# Designing a minibinder against Urm1

An aspartate in a loop of the eukaryotic ubiquitin-related modifier 1 (Urm1) homolog marks this site, between hydrophobic strands and a short acidic stretch. The starting design is an 80-residue helical minibinder that meets the site with its second and third helices.

Target sequence: MVWVYLQFSGGLETLFDNVKSHKVDIPSKKPDRTTVKSVVSYIQKKMLKKNPEMFLKGKELRPGILVLINDIDWELGGKEECIVESNDVVLFLSTLHGG

Starting binder: QSDFDAAEDELERLLARIRSKGPGREARELLKQARYLRSFRRKIIAISKGNPETRRELEKIYRKAFARLRAEVRAVEAQQ

A model of the two together, with the target as the first chain:
């Protein structure tokens, strides 16, 4: 098991009863191979109840959501393939698509 | 605000300090972090246009990351 803090902002917190930070245990057969993709799957299966289209497009994270791992943009580490470790903070922040 | 606006100048000065240390592994890692922060600052400006609350939240994250980088540079300097 890998445990992480999931944080939601930019309106995404409304999907989780306005609770901004969640400590969760992510199931993993190989903890050193737990990825952001694993985290998104966990959120989809265990946490997301209503309005899943605000978070997902199909089975993938909706475009326009910024993902930071310990304050670092996930694009630096390979997006969904980024490894997460216990005690990591994963922030999902929805941005507005105005322009 | 003034702190975030001044951050680009301060970051460029920090980059220059790191570059002056030569091509060592520690300097290369610090340069990578500094270049990431430059890129991240520009991204924040673009994606938070017209959304001051998102801008403020991301600016706090940027300032925290910059402070860590500055501390790392000082720590490396103290070891040399």

All structures and binding effects described here come from computer prediction, not from measurement. Each round mutates the parent sequence, meaning the best design so far, and is judged against it. Residues belong to the binder unless marked as the target's.

## The face formed by helices 2 and 3

Q: Round 1 combines Y36R and F40P in helix 2 with L58I and I61S in helix 3. What happens?

A: The set is predicted to destabilize the complex severely, leaving no reliable binding geometry. In the parent, Tyr36 lies against target Ile72, Asp73 and Leu76, Phe40 and Ile61 cover target Leu68, and Leu58 meets target Leu66 and Leu93. Lost hydrophobic packing and a helix-breaking proline are both plausible causes.

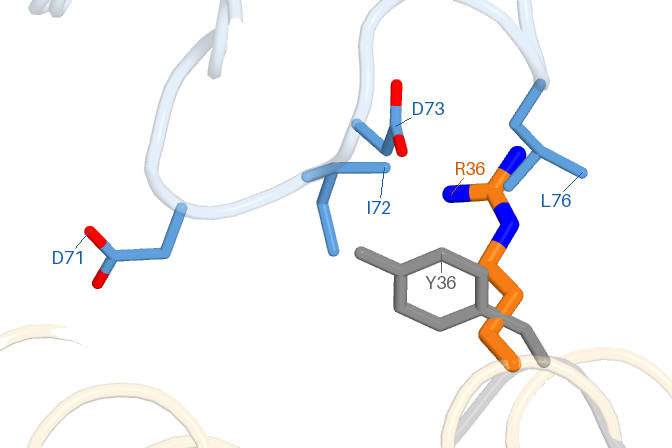
Y36R overlaid on the parent's pose near target Asp71, Ile72, Asp73 and Leu76, with the old side chain gray, the new one orange and target residues blue. Each close-up shows one of several predicted models, with close polar atoms joined by dashes; only those that persist from model to model count as bonds in the text.

Q: How do Y36L, N51H, L58K and K64V fare in round 2?

A: Strong destabilization is predicted, and the binder's placement is uncertain. Lys58 would bring a charge to the target's leucines, while Val64 cannot make Lys64's salt bridge to target Asp71. No single mutation can be blamed.

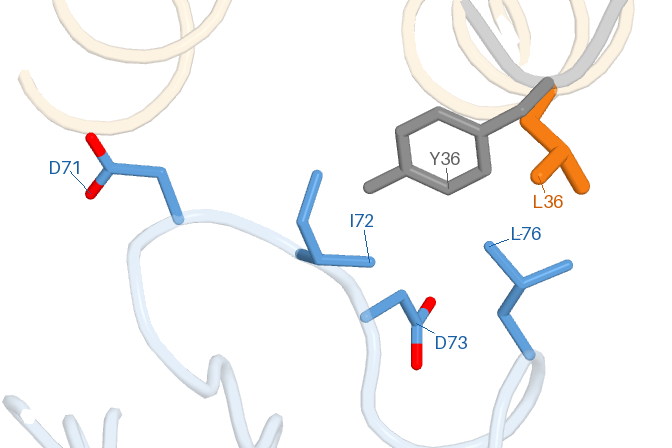
Y36L overlaid on the parent's pose, with target Asp71, Ile72, Asp73 and Leu76.

Q: Round 3 alters helix 3 with E57D, L58F, K64R and R68F. What follows?

A: These are predicted to destabilize the complex greatly, with no dependable pose. Glu57 hydrogen-bonds to target Ser9 and rests on target Leu93, which a shorter aspartate may not reach. Phe68 also gives up Arg68's salt bridge to target Asp71.

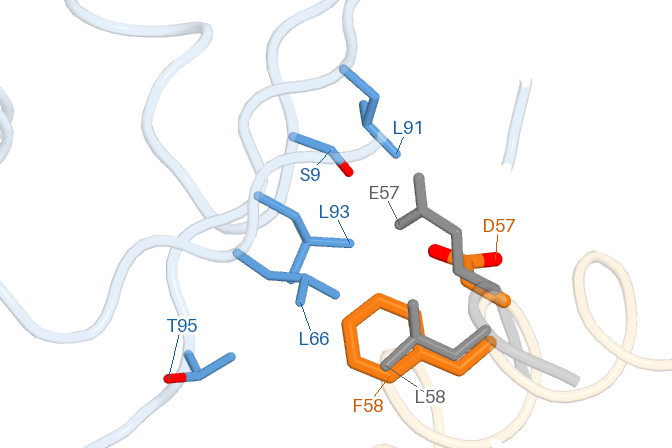
L58F and E57D overlaid on the parent's pose, with target Ser9, Leu66, Leu91, Leu93 and Thr95.

## Along helix 2

Q: What does K43N do in round 4?

A: It is predicted to destabilize the complex sharply, and the model no longer settles on a pose. Lys43 forms salt bridges with target Asp73 and Glu75. Asparagine is shorter and neutral, so this acidic patch probably needs a long, positive partner.

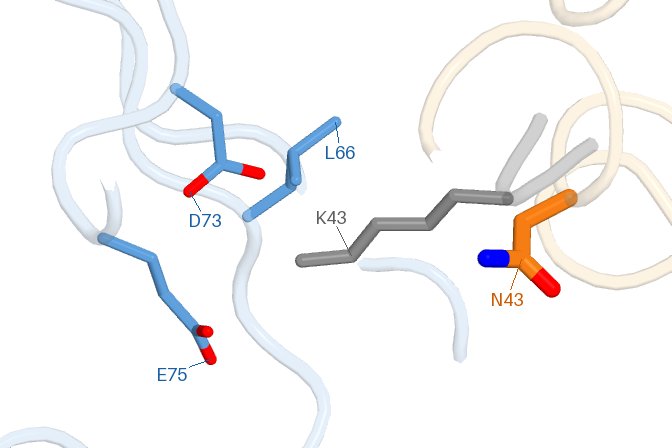
K43N beside target Leu66, Asp73 and Glu75.

Q: Round 5 tests the neighbouring I44F. What is the effect?

A: It is predicted to stabilize the complex and joins the parent sequence. Neither side chain at 44 touches the target consistently. However, the loop residue Asn51 gains hydrogen bonds to the backbone of target Gly10 and Ser94, and packs against target Thr95. The larger ring may act indirectly, by adjusting how the helices sit.

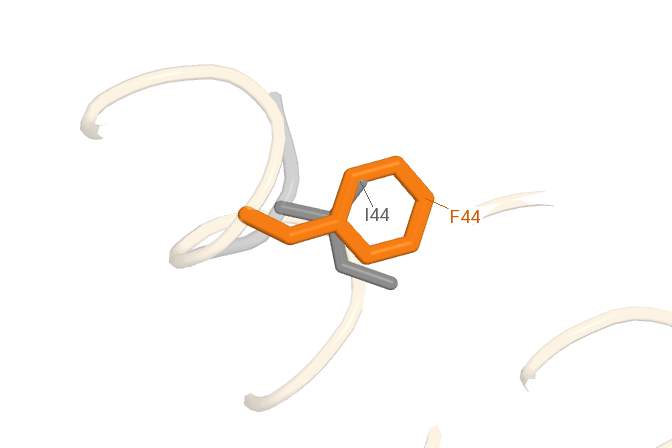
I44F, with no target residue near enough to draw.

## Around the turn into helix 3, and helix 1

Q: What comes of F40L, G50M, E57R and K64M in round 6?

A: The prediction is a large destabilization, without a credible docking. Gly50, at the end of helix 2, makes a backbone hydrogen bond with target Gly98, which a side chain might disturb. The contacts of Phe40 and Glu57 are also at stake, whereas Lys64 only grazes target Asp71 in this parent.

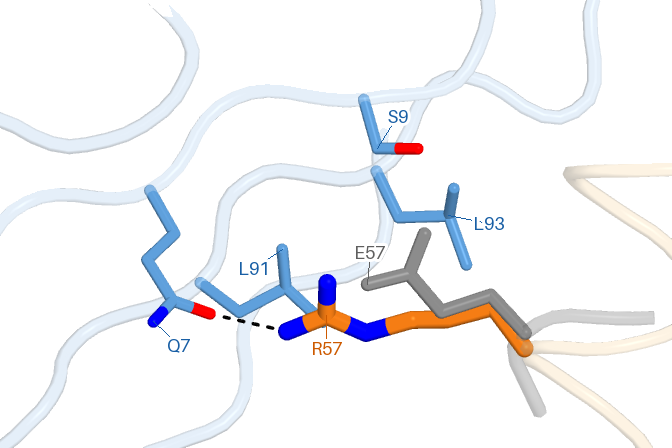
E57R near target Gln7, Ser9, Leu91 and Leu93.

Q: Round 7 brings G50A, E53G, I61T and F66L. How does the complex respond?

A: It is predicted to be strongly destabilized, its arrangement unresolved. Glu53 hydrogen-bonds to target Ser9 and pairs with target Lys20, though it sits near the like-charged target Glu13. Glycine removes these interactions and may loosen helix 3, but the other mutations could matter as much.

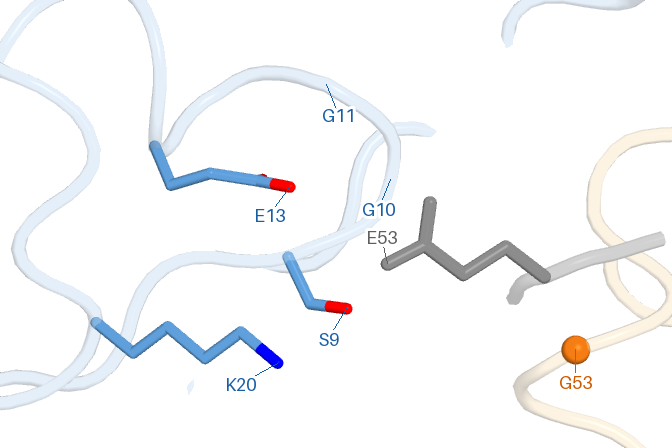
E53G with target Ser9, Gly10, Gly11, Glu13 and Lys20.

Q: And A7L, G24S, G50R and K60A in round 8?

A: Together they are predicted to destabilize the complex heavily, and no clear pose emerges. Of the replaced residues, only Gly50 steadily contacts the target. That makes it a suspect without establishing it as the cause.

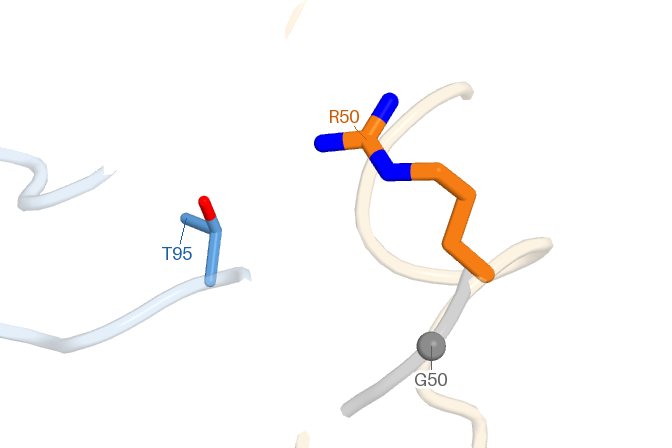
G50R beside target Thr95.

Q: Round 9 makes E57G alone. What results?

A: A large destabilization is predicted, with the binding mode in doubt. Glycine can neither hydrogen-bond to target Ser9 through a side chain nor cover target Leu93, and it favors helices poorly. Either the lost contacts or the added flexibility could be responsible.

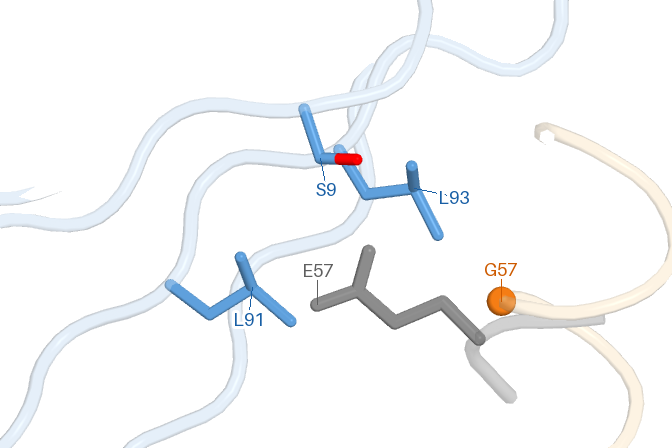
E57G with target Ser9, Leu91 and Leu93.

Q: What about A7L alone, in helix 1, for round 10?

A: This is predicted to destabilize the complex greatly, again without a trustworthy pose. Ala7 has no lasting target contact, so the interface offers no explanation, though leucine might crowd the binder's own fold. Round 8 therefore need not reflect Gly50 at all.

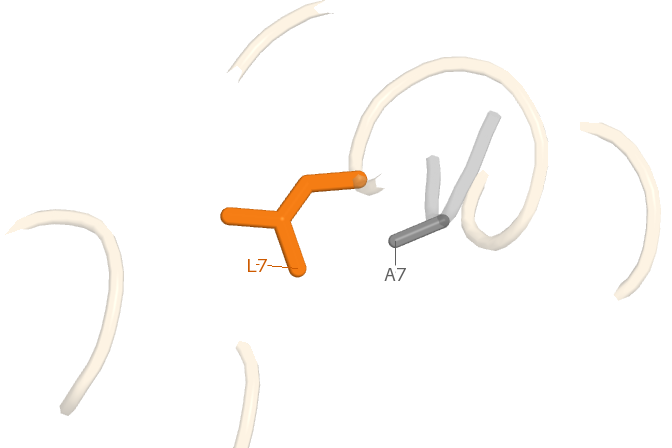
A7L overlaid on the parent's pose, with no target residue near enough to draw.

## Facing the target from Asp71 to Leu76

Q: Round 11 pairs E26R with Y36G, both in helix 2. What changes?

A: The pair is predicted to destabilize the complex severely. Position 26 stays off the target, while Gly36 merely brushes target Leu76, losing the tyrosine's packing and its hydrogen bond to the target Asp73 backbone. The binder shifts: Arg68 gains a salt bridge to target Asp71, but Asn51 loses its contacts from round 5. In this parent, the tyrosine may help hold the pose.

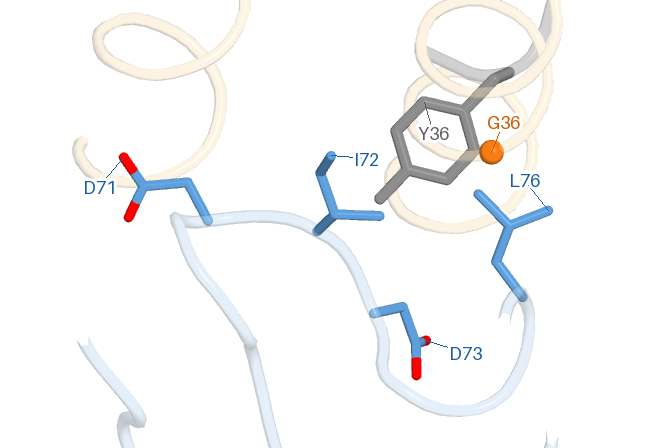
Y36G near target Asp71, Ile72, Asp73 and Leu76.

Q: How do F40Q, T54L, R56D and K64R perform in round 12?

A: They are predicted to stabilize the complex, and all are carried forward. Gln40 hydrogen-bonds to the backbone of target Asp71 and Asp73, while Phe44 takes over Phe40's packing on target Leu68. Leu54 covers target Leu93 and Thr95, giving up the threonine's hydrogen bond to target Ser94. Arg64 forms a salt bridge with target Asp71, and Asp56 stays clear of the target.

An amide suits exposed backbone, and leucine suits the greasy strand, but the credit cannot be divided. K64R was also part of round 3, with the opposite overall result.

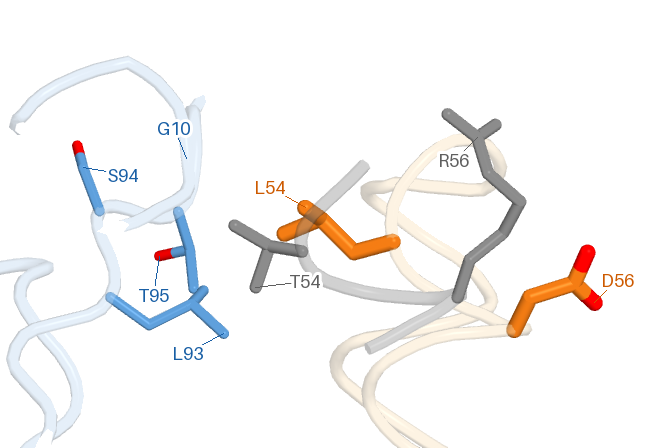
T54L and R56D, with target Gly10, Leu93, Ser94 and Thr95.

Q: Round 13 introduces K32Y, K43Y, E53V and E57K. What is the outcome?

A: The combination is predicted to destabilize the complex. Tyr32 gains packing on target Leu76 and Tyr43 on target Leu66, but the salt bridges to target Asp73 and Glu75 disappear. Lys57 still hydrogen-bonds to target Ser9, though it leaves target Leu93. The new aromatic contacts apparently do not repay these losses.

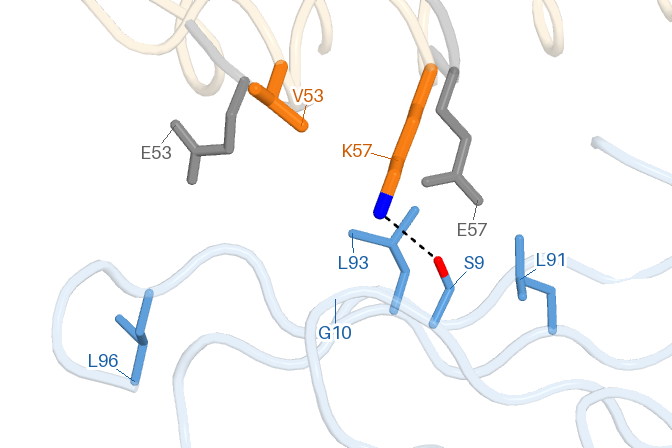
E57K and E53V, with target Ser9, Gly10, Leu91, Leu93 and Leu96.

Q: What do K43R and A65I do in round 14?

A: They are predicted to destabilize the complex by a wide margin. Arg43 keeps the salt bridge to target Asp73 but not to target Glu75. Ile65, in helix 3, presses on target Asp71, and Gln40 loses its hydrogen bond there. Either the arginine's shape or the added bulk may disturb the fit.

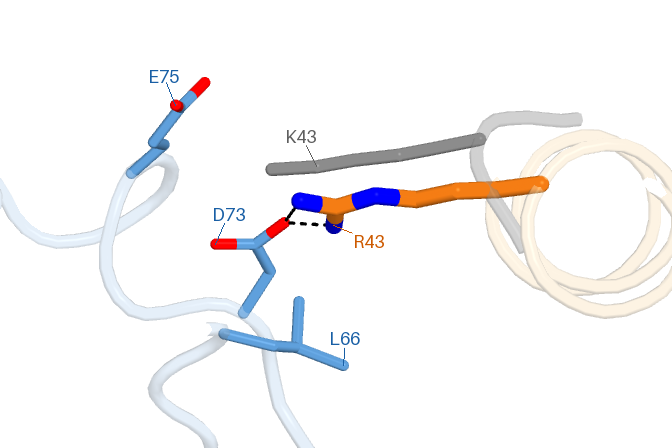
K43R beside target Leu66, Asp73 and Glu75.

Q: Round 15 tries R64D. How does it fare?

A: Destabilization is predicted. The salt bridge to target Asp71 gives way to neighbouring negative charges, which probably repel each other.

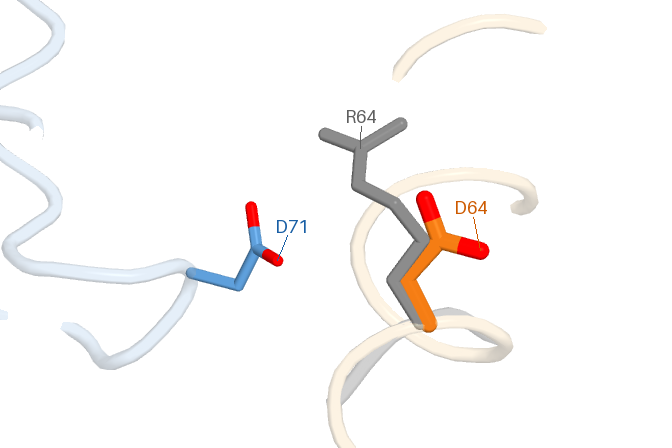
R64D beside target Asp71.

Q: Round 16 combines D9R in helix 1 with Y36G. What happens?

A: The pair is predicted to stabilize the complex, and both mutations are kept. Position 9 makes no steady target contact. Gly36 sheds the tyrosine's packing and backbone hydrogen bonds along target Ile72 to Leu76, so the contacts do not explain the gain. Unlike in round 11, Gln40 now grips the same loop and may make the tyrosine dispensable, although the accompanying mutation also differs.

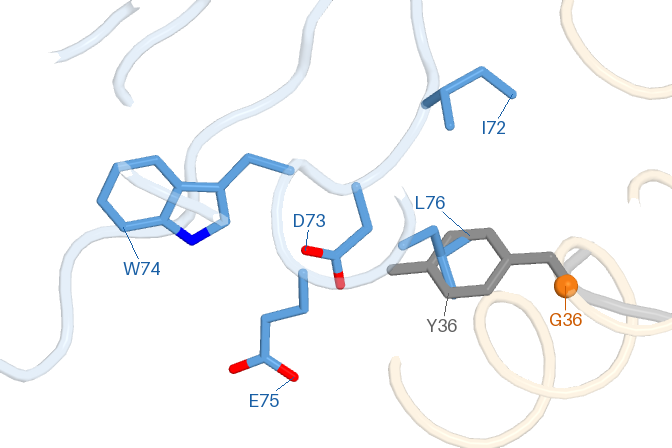
Y36G with target Ile72, Asp73, Trp74, Glu75 and Leu76.

## The whole interface

The best design comes from round 16 and carries D9R, Y36G, F40Q, I44F, T54L, R56D and K64R. Its modelled interface is confident, and its complex is predicted to be far more stable than the starting one.

Final binder: QSDFDAAERELERLLARIRSKGPGREARELLKQARGLRSQRRKFIAISKGNPELRDELEKIYRRAFARLRAEVRAVEAQQ

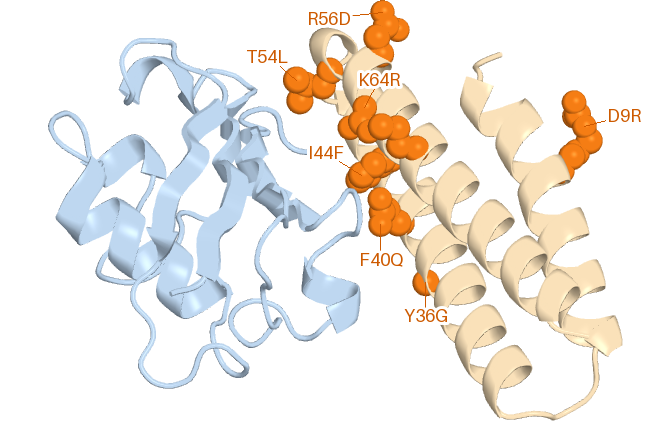
The final complex, with the target pale blue, the binder pale orange and side chains that differ from the start as orange spheres.

The predictions favor positive side chains facing the target's acids: Lys43 for target Asp73 and Glu75, and Arg64 and Arg68 for target Asp71. They favor hydrophobic residues, namely Phe44, Ile47, Leu54 and Ile61, over the strand surface of target Leu66, Leu68, Leu93 and Thr95. Long polar side chains complete the fit, with Gln40 bonding to the target's loop backbone and Glu57 reaching target Ser9.

They disfavor losing the lysine at 43, an acid at 64, glycine at 57 and leucine at 7, even though that last position lies off the interface. Position 36 can do without a large side chain, but only the design that also carries Gln40 and Arg9 supports this.